Target, a DNA-binding response regulator from Bacteroidota (possibly one domain of it): MSLRILIVEDEILIAETIKLYLEEQDYQVLDICISYEEAVESFHRERPDLVILDIRLYGPKSGIDFANFLQEQSEKTAFIYLTSQHDRRIFDLALETTPYGYLAKPIQKESLWTTVETAYRLFHEGSPPTITFTLFDGQKKHKVNEREIVCVKSEHVYSNVQLIDGRQIVTRKPLSQFLQQIQSKLLFRCHRSFIINTLYVNDWDNNSVTMVNGEIVPVSRSKRDILGKMLGGLE

Starting design, a 74-residue minibinder: DEDEMLEKVLEIAKELGLKDVLIKTVEGKNRVYFVVFDLDRKRALIVAFKDGKLEEYYFYRDGKRRYVKGPVVQ

Modelled complex:
């Protein structure tokens, strides 16, 4: 039986890409909506099993407004957020709506498929998910959540994961794959060799950030504007 | 017992040719899902446990339908 999915995303090329990826695995895309109003109309018509929902939409109402709409229905519907959003205030509001997953843009096929599948199945259990990660340093297993990570530093084919408790975990995974597999809303690749957790930035300027553990992390030119928006939104 | 589940997950991943040092765990009330990624080979694996017992797994490959296998013989 095909999972029936509604896509709510105002960037049409992104929505069509998601549709293509989902249809590769015989998931059924019922509709693509660009606004809250279209989403409400389509929801009543199509009655999806799961909604893929961007926080920003065309028009005055947001994806968070639609998530609240879903929460108000007598029959609950599973949803996952799409995010390119780096503004933590908006993200904190999203957390209050109990999504069953998150996907960071740009969308990676395997992350999309696995997130959709697990979200739908856990929703049918009626319990919100708890998400953790197991990292291997060759011999030992480390169970961590996204709020324990301070930053990640590239060291050739390995990533050095620096935790808030002072531990460092060296795992065989490039930064790009690490970021794609974790799908954290807190982690930002500010430089080709570094991922930071924006929760733990202590100080910053145009060229670098200092993390709470003392690590000084460079910021690539192309990332300065985005990072300034993320960090400036906190002050 | 999470260690036992992880050992089974790693066994299945190895059998399917996945090499990934990061596993995402998505835990609900009665079920736990372990997600293993091997992005170099464009593969992903979900292993589902119900009440600590292997229930089934889903194997994803780029350009091919997902493969579902339950514990027929262990």
């Amino acid at each position: 039986m095909s999972l029936r999915i509604l896509i709510v995303e105002d960037e049409i090329l992104i929505a069509e890409t998601i549709k293509l990826y989902l249809e590769e695995q015989d998931y059924q895309v019922l509709d693509i909506c660009i606004s809250y109003e279209e989403a409400v109309e389509s929801f009543h018509r199509e009655r999806p099993d799961l909604v893929i929902l961007d926080i920003r939409l065309y028009g005055p109402k947001s994806g968070i407004d639609f998530a609240n709409f879903l929460q108000e229905q007598s029959e609950k519907t599973a949803f996952i957020y799409l995010t390119s959003q780096h503004d933590r205030r908006i993200f904190d509001l999203a957390l209050e709506t109990t999504p069953y997953g998150y996907l960071a843009k740009p969308i990676q096929k395997e992350s999309l498929w696995t997130t959709v599948e697990t979200a739908y199945r856990l929703f049918h259990e009626g319990s919100p998910p708890t998400i953790t990660f197991t990292l291997f340093d060759g011999q030992k297993k480390h169970k961590v959540n996204e709020r324990e990570i301070v930053c990640v530093k590239s060291e050739h084919v390995y990533s050095n994961v620096q935790l808030i408790d002072g531990r460092q975990i060296v795992t065989r995974k490039p930064l790009s794959q690490f970021l794609q597999q974790i799908q954290s809303k807190l982690l930002f690749r500010c430089h080709r060799s570094f991922i930071i957790n924006t929760l733990y930035v202590n100080d910053w300027d145009n060229n670098s950030v200092t993390m709470v553990n003392g690590e000084i992390v460079p910021v690539s030119r192309s990332k300065r504007d985005i990072l300034g928006k993320m960090l400036g939104g906190l002050e | 017992d999470e260690d036992e589940m992880l050992e089974k997950v790693l066994e299945i991943a190895k059998e399917l040719g996945l090499k990934d040092v990061l596993i995402k765990t998505v835990e609900g009330k009665n079920r736990v899902y372990f997600v293993v990624f091997d992005l170099d080979r464009k593969r992903a694996l979900i292993v589902a446990f119900k009440d600590g017992k292997l229930e089934e797994y889903y194997f994803y490959r780029d350009g091919k339908r997902r493969y579902v296998k339950g514990p027929v013989v262990q």

The site spans the target's helix from Glu110 to Glu125, its strand from Thr130 to Phe136, and residues near Lys173 and Gln181. The binder's first strand pairs with that target strand, while its next strands lie against the helix. Residues numbered above 100 are the target's; lower numbers are the binder's unless marked otherwise.

All structures, and all verdicts on whether binding rises, falls or holds, come from computation rather than measurement. Each trial modifies the running best and is compared with it.

## Trial 1: position 33

Q: What does Y33F do in the second strand?

A: It is expected to enhance affinity and becomes the running best. Phenylalanine rests on Thr118, Arg121 and Leu122, as tyrosine did. This largely nonpolar patch may suit a ring with no hydroxyl to bury.

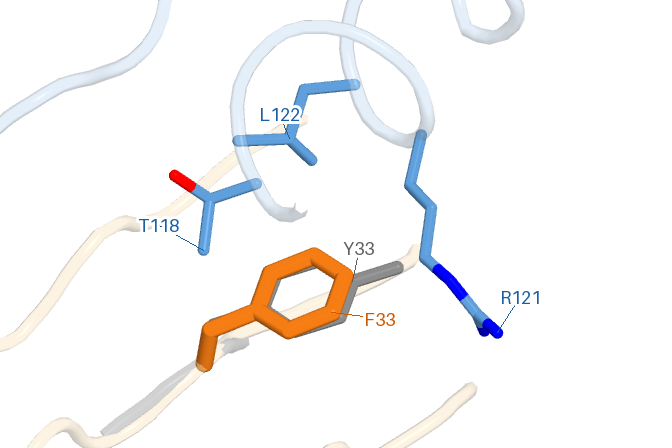
Y33F beside target Thr118, Arg121 and Leu122, with the old side chain gray, the new one orange and target residues blue. Throughout, dashed lines are the polar contacts of just the one model drawn; some don't hold up in repeat predictions, and the text doesn't count them.

## Trial 2: position 24

Q: How does K24M fare in the first strand?

A: It is expected to reduce affinity sharply and is discarded. Lysine lay against Ile131 and Phe133, whereas the variant cannot be placed reliably on the target. Methionine would seem to suit such hydrophobic neighbors, so the contacts offer no explanation.

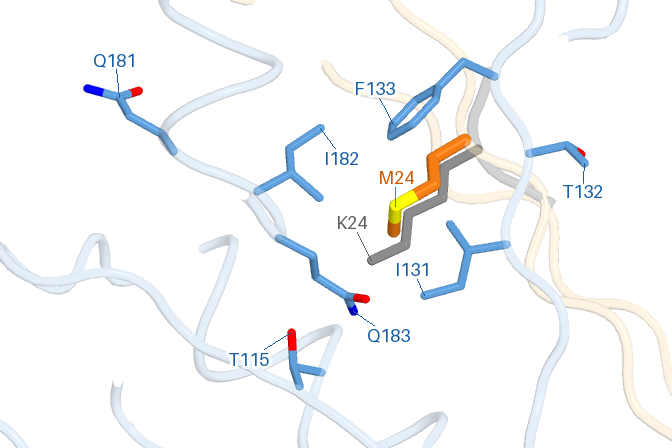
K24M with target Ile131, Phe133 and Ile182.

## Trial 3: positions 24, 25, 28 and 60

Q: What follows from K24Q and T25I in the first strand, G28S in the next loop and Y60V in the fourth strand?

A: A large reduction in affinity is expected, so none is kept. Positions 24 and 25 retain their contacts, and Ser28 adds a hydrogen bond to Ser127's backbone. However, residues 29 to 31 lose their backbone bonds to Glu125, perhaps because replacing flexible glycine reshapes the loop. The smaller Val60 still touches Trp113 but no longer reaches Thr114 or target Gln25.

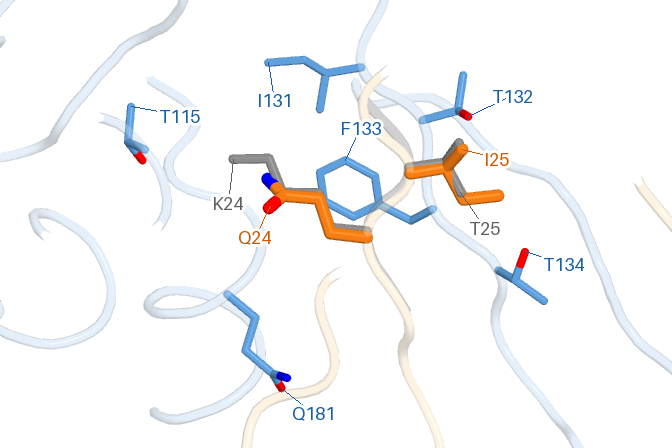
K24Q and T25I near target Ile131, Thr132 and Phe133.

## Trial 4: positions 20, 25, 31 and 65

Q: What about D20W in a loop, with T25L, R31Y and R65W in strands?

A: The set is expected to reduce affinity greatly and is dropped. No dependable complex emerges. The replacements remove three salt-bridge partners: Asp20 for Lys173, Arg31 for Glu125 and Arg65 for target Asp26. Lost charges or added bulk could be responsible.

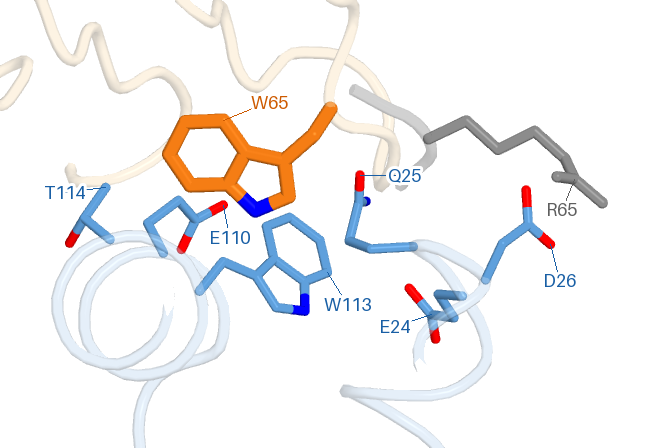
R65W, overlaid on the earlier design's pose, near target Gln25, Asp26 and Trp113.

## Trial 5: position 20

Q: How does D20N compare, in the loop before the first strand?

A: Affinity is expected to fall, so Asp20 stays. Aspartate made a salt bridge with Lys173 and a hydrogen bond with Gln181. Asparagine, similar in size but neutral, holds no stable contact, which suggests the charge anchored this small side chain.

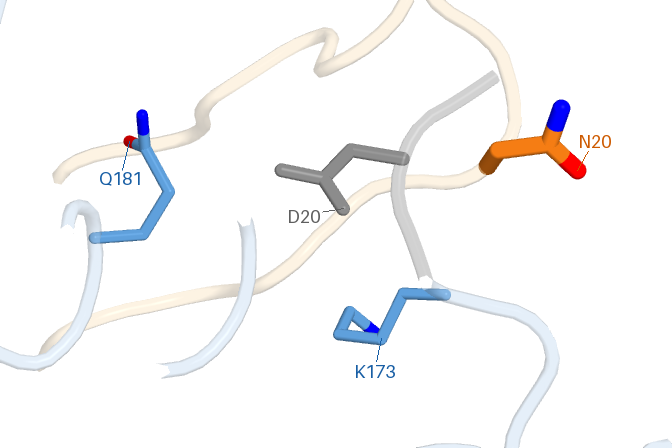
D20N beside target Lys173 and Gln181.

## Trial 6: positions 2, 29, 33 and 66

Q: What comes of E2R in the first helix, K29S in a loop, and F33L and R66L in strands?

A: They are expected to reduce affinity and are set aside. Arg2 puts a positive charge near Lys143, where glutamate formed a salt bridge. Leu66 gives up arginine's bridge to Glu117 and its hydrogen bonds to target Gln25 and Tyr27. Ser29 and Leu33 keep their partners, so the charge changes are plausible causes.

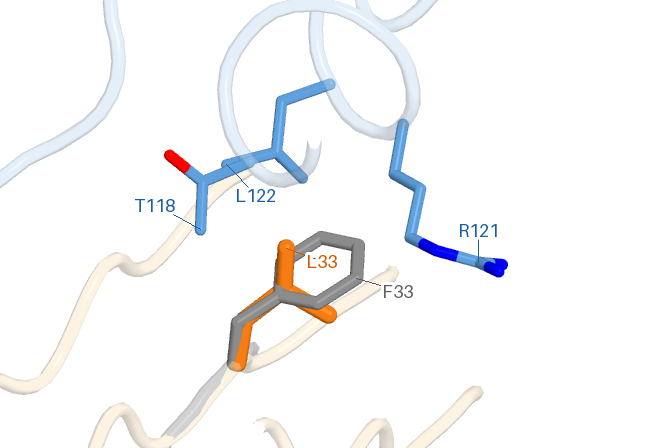
F33L against target Thr118, Arg121 and Leu122.

## Trial 7: position 27

Q: What happens with E27Y at the end of the first strand?

A: It is expected to reduce affinity, and Glu27 remains. Tyrosine preserves the backbone pairing with Thr130, packs against Thr130 and Thr132, and hydrogen-bonds to Lys143. Elsewhere, Arg65 takes over contacts from Arg66. The added contacts evidently bring no net benefit.

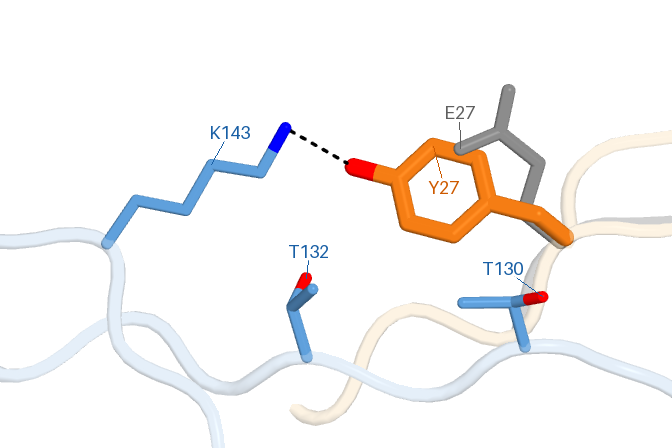
E27Y with target Thr130, Thr132 and Lys143.

## Trial 8: position 27

Q: And E27D?

A: This is expected to reduce affinity too, though with some doubt, and is not adopted. The shorter side chain keeps the charge and backbone pairing and now touches Thr130. No lost contact accounts for the result.

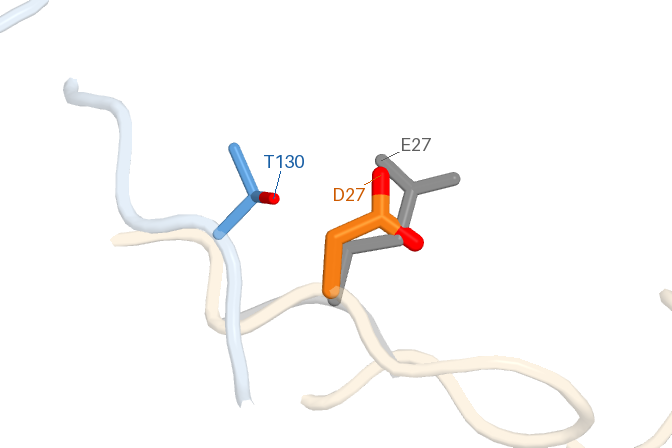
E27D beside target Thr130.

## Trial 9: position 27

Q: How does E27L fare?

A: Reduced affinity is again expected, leaving the running best unchanged. Leucine pairs with and leans on Thr130, while distant Arg66 loses its bridge to Glu117. Glutamate's length and charge together may suit this spot, but the contacts do not show why.

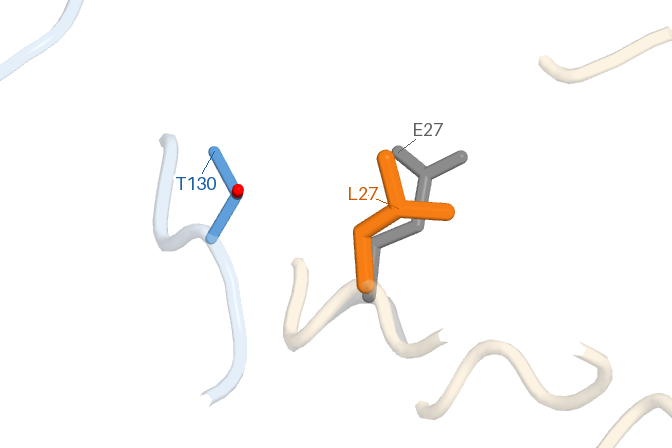
E27L beside target Thr130.

## Trial 10: positions 21, 24, 31 and 58

Q: What is the effect of V21T in a loop, with K24M, R31L and Y58I in strands?

A: The combination is expected to enhance affinity, and all four enter the running best. Thr21 keeps valine's backbone pairing with Phe136 and adds hydrogen bonds to Thr171 and Arg172's backbone. Leu31 sacrifices the Glu125 salt bridge but removes a positive charge near Arg121, packing against that residue and Leu122. Ile58 still touches Glu117 but loses tyrosine's hydrogen bond to Arg121.

Met24 rests on Ile131 and Phe133. Since it fared badly alone, its effect appears to depend on context. No single replacement can be credited.

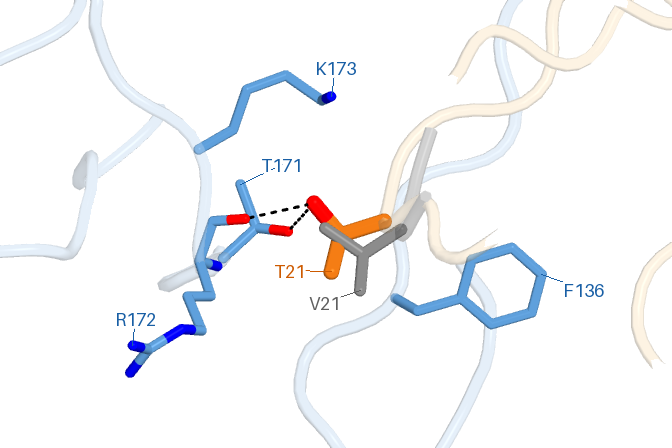
V21T among target Phe136, Thr171, Arg172 and Lys173.

## Trial 11: positions 20, 22, 23 and 30

Q: What do L22N and I23V in the first strand do alongside D20Y and N30D in its flanking loops?

A: Together they are expected to enhance affinity, giving a new running best. Tyr20 trades the Lys173 salt bridge for packing on Phe136, an option Asn20 lacked. Val23 preserves isoleucine's contacts with Thr134 and Phe136. Asn22 retains only Leu135 from leucine's broad hydrophobic patch, while Met24 now also reaches Ile182 and Gln183. Asp30 keeps its backbone bond to Glu125 despite their like charges. Repacking around positions 20 and 24 may outweigh these apparent costs.

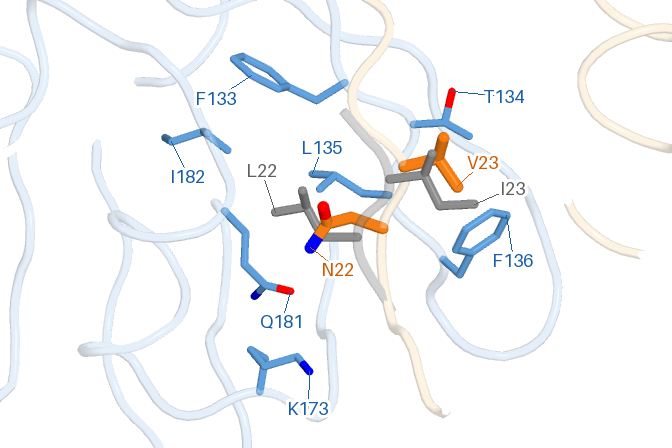
L22N and I23V near target Thr134, Leu135 and Phe136.

## Trial 12: positions 26, 29, 30 and 56

Q: How do V26S and E56N in strands fare with K29S and D30N in a loop?

A: Affinity is expected to drop steeply, and the set is rejected. Its placement on the target is uncertain. Val26 had packed against Pro129, Glu56 had bridged to Arg121, and residues 29 and 30 had bonded to Glu125. Ser29 and Asn30 both appeared in earlier well-defined complexes, so suspicion falls more on positions 26 and 56.

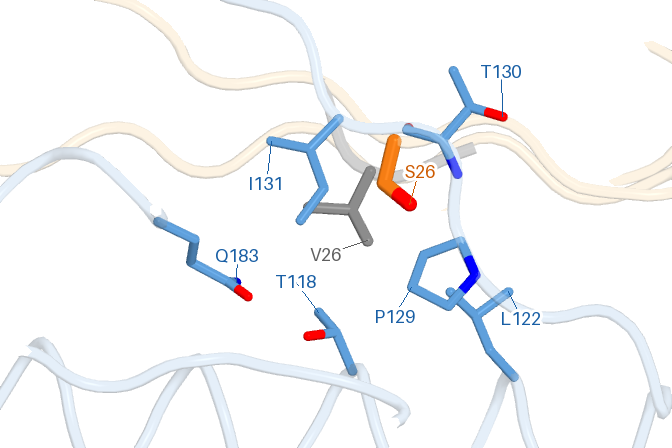
V26S, overlaid on the earlier design's pose, near target Leu122, Pro129 and Ile131.

## Trial 13: positions 7, 39, 58 and 63

Q: What results from E7R in the first helix, I58L in the fourth strand, and L39F and G63R in loops?

A: They are expected to reduce affinity and are not carried forward. Arg7 loses glutamate's salt bridge to Lys141. Arg63 sits near the similarly charged Lys109 and lacks glycine's backbone bond to target Gln25. Phe39 exchanges Gln177 for Glu110, Leu58 exchanges Glu117 for Trp113, and Thr21 unpairs from Phe136. Poorer charge matching may contribute.

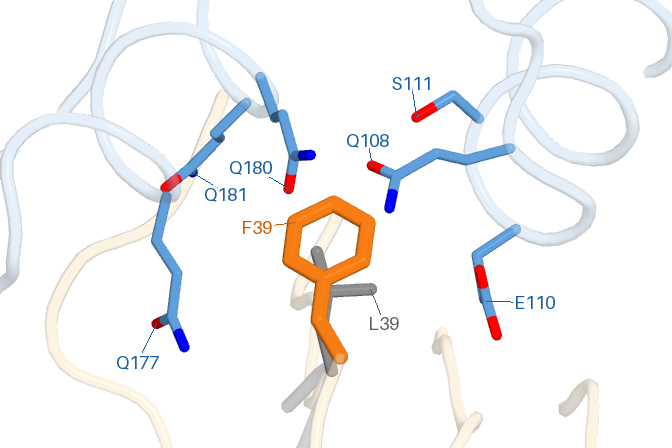
L39F near target Gln108, Glu110, Gln177 and Gln181.

## Trial 14: positions 24, 30, 33 and 39

Q: What about M24F and F33I in strands, with D30E and L39E in loops?

A: A large loss of affinity is expected, so the running best stands. Phe24 gains Gln181 but leaves Ile131 and Gln183, perhaps fitting less well than flexible methionine. Glu39 abandons leucine's packing against Gln108, Gln177 and Gln181. Glu30 and Ile33 keep their partners, while Leu10 and Tyr20 both come off Phe136.

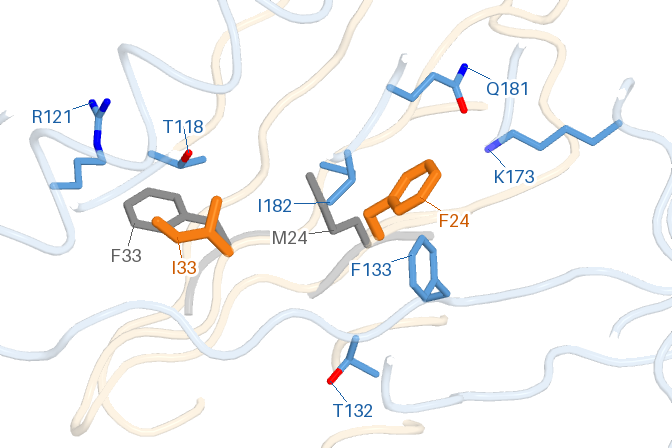
M24F and F33I with target Phe133, Ile182, Thr118 and Arg121.

## Trial 15: positions 2, 31, 33 and 60

Q: How does the binder respond to E2K in the first helix, with L31A, F33Q and Y60E in strands?

A: These are expected to reduce affinity severely, and none is retained. No trustworthy arrangement is found. Lys2 reverses the charge that paired with Lys143. The others shrink or make more polar the side chains that covered Leu122, Thr118 and Trp113, plausibly weakening packing along the target helix.

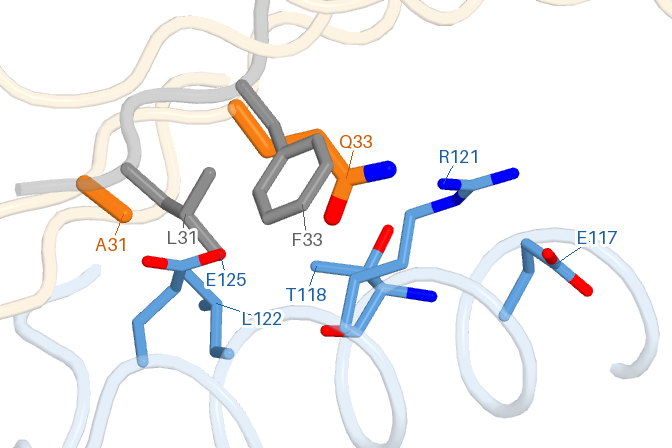
F33Q and L31A near target Thr118, Arg121, Leu122 and Glu125.

## Trial 16: positions 20, 28, 40 and 63

Q: What do the loop replacements Y20F, G28H, D40T and G63F produce?

A: Sharply reduced affinity is expected, and they are discarded. The model settles on no clear binding mode. Previously Tyr20 touched Phe136, Asp40 hydrogen-bonded to Gln177, Gly63 bonded to target Gln25, and Gly28 only grazed Leu122, Glu125 and Ser127. Putting rings in place of both glycines may strain the loops, though this is not tested separately.

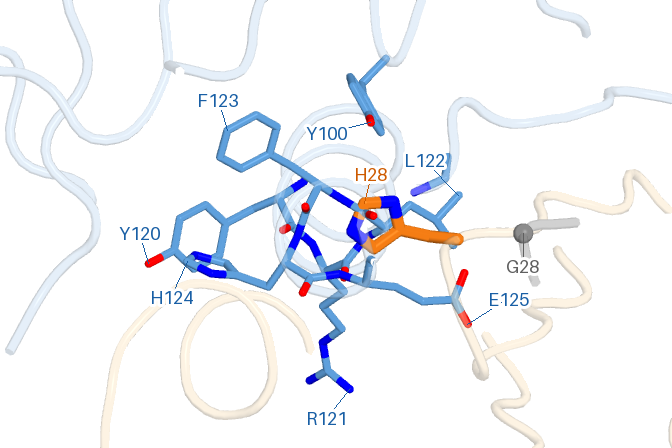
G28H, overlaid on the earlier design's pose, near target Leu122, Glu125 and Ser127.

## What the target favors

The best design comes from trial 11 and carries D20Y, V21T, L22N, I23V, K24M, N30D, R31L, Y33F and Y58I. It has a confidently modelled interface and is expected to bind far more strongly than the start.

Its sequence: DEDEMLEKVLEIAKELGLKYTNVMTVEGKDLVFFVVFDLDRKRALIVAFKDGKLEEYIFYRDGKRRYVKGPVVQ

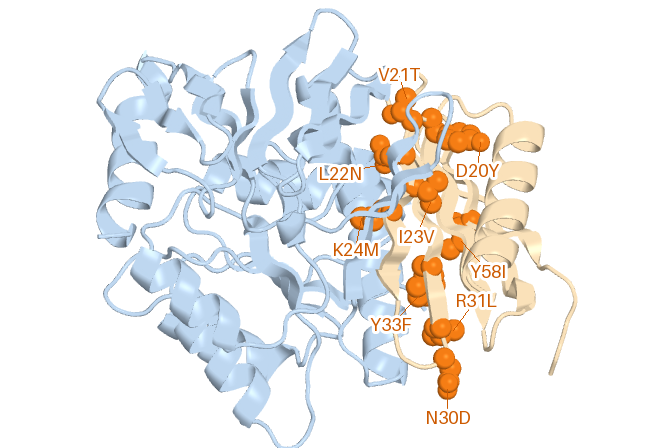
The final complex, with the target pale blue, the binder pale orange and side chains that differ from the start as orange spheres.

The predictions favor a strand whose backbone at positions 21, 23, 25 and 27 pairs with target Phe136, Thr134, Thr132 and Thr130. Around it, they favor threonine at 21, nonpolar packing from Leu10, Tyr20 and Val23 on Phe136, and Val26 against Pro129. Methionine at 24 suits Ile131 and Phe133, but was favored only in combination.

Along the target helix, the predictions favor hydrophobic or aromatic side chains at 31, 33, 35, 37, 46 and 60, with nearby Leu39 covering target glutamines. Phenylalanine at 33 is the only gain traced to one replacement. At the edges, the best design matches Glu2 with Lys143, Glu7 with Lys141, Glu56 with Arg121 and Arg65 with Glu117. At 27, the predictions favor glutamate over tyrosine, leucine and probably aspartate.

The predictions discourage positive charges at 2 and 7, polar replacements at 26, 33 and 39, and replacing glycines 28 and 63, although all of this rests on grouped changes. They also warn against removing a salt bridge with nothing in its place, or assuming that extra contacts will raise predicted affinity.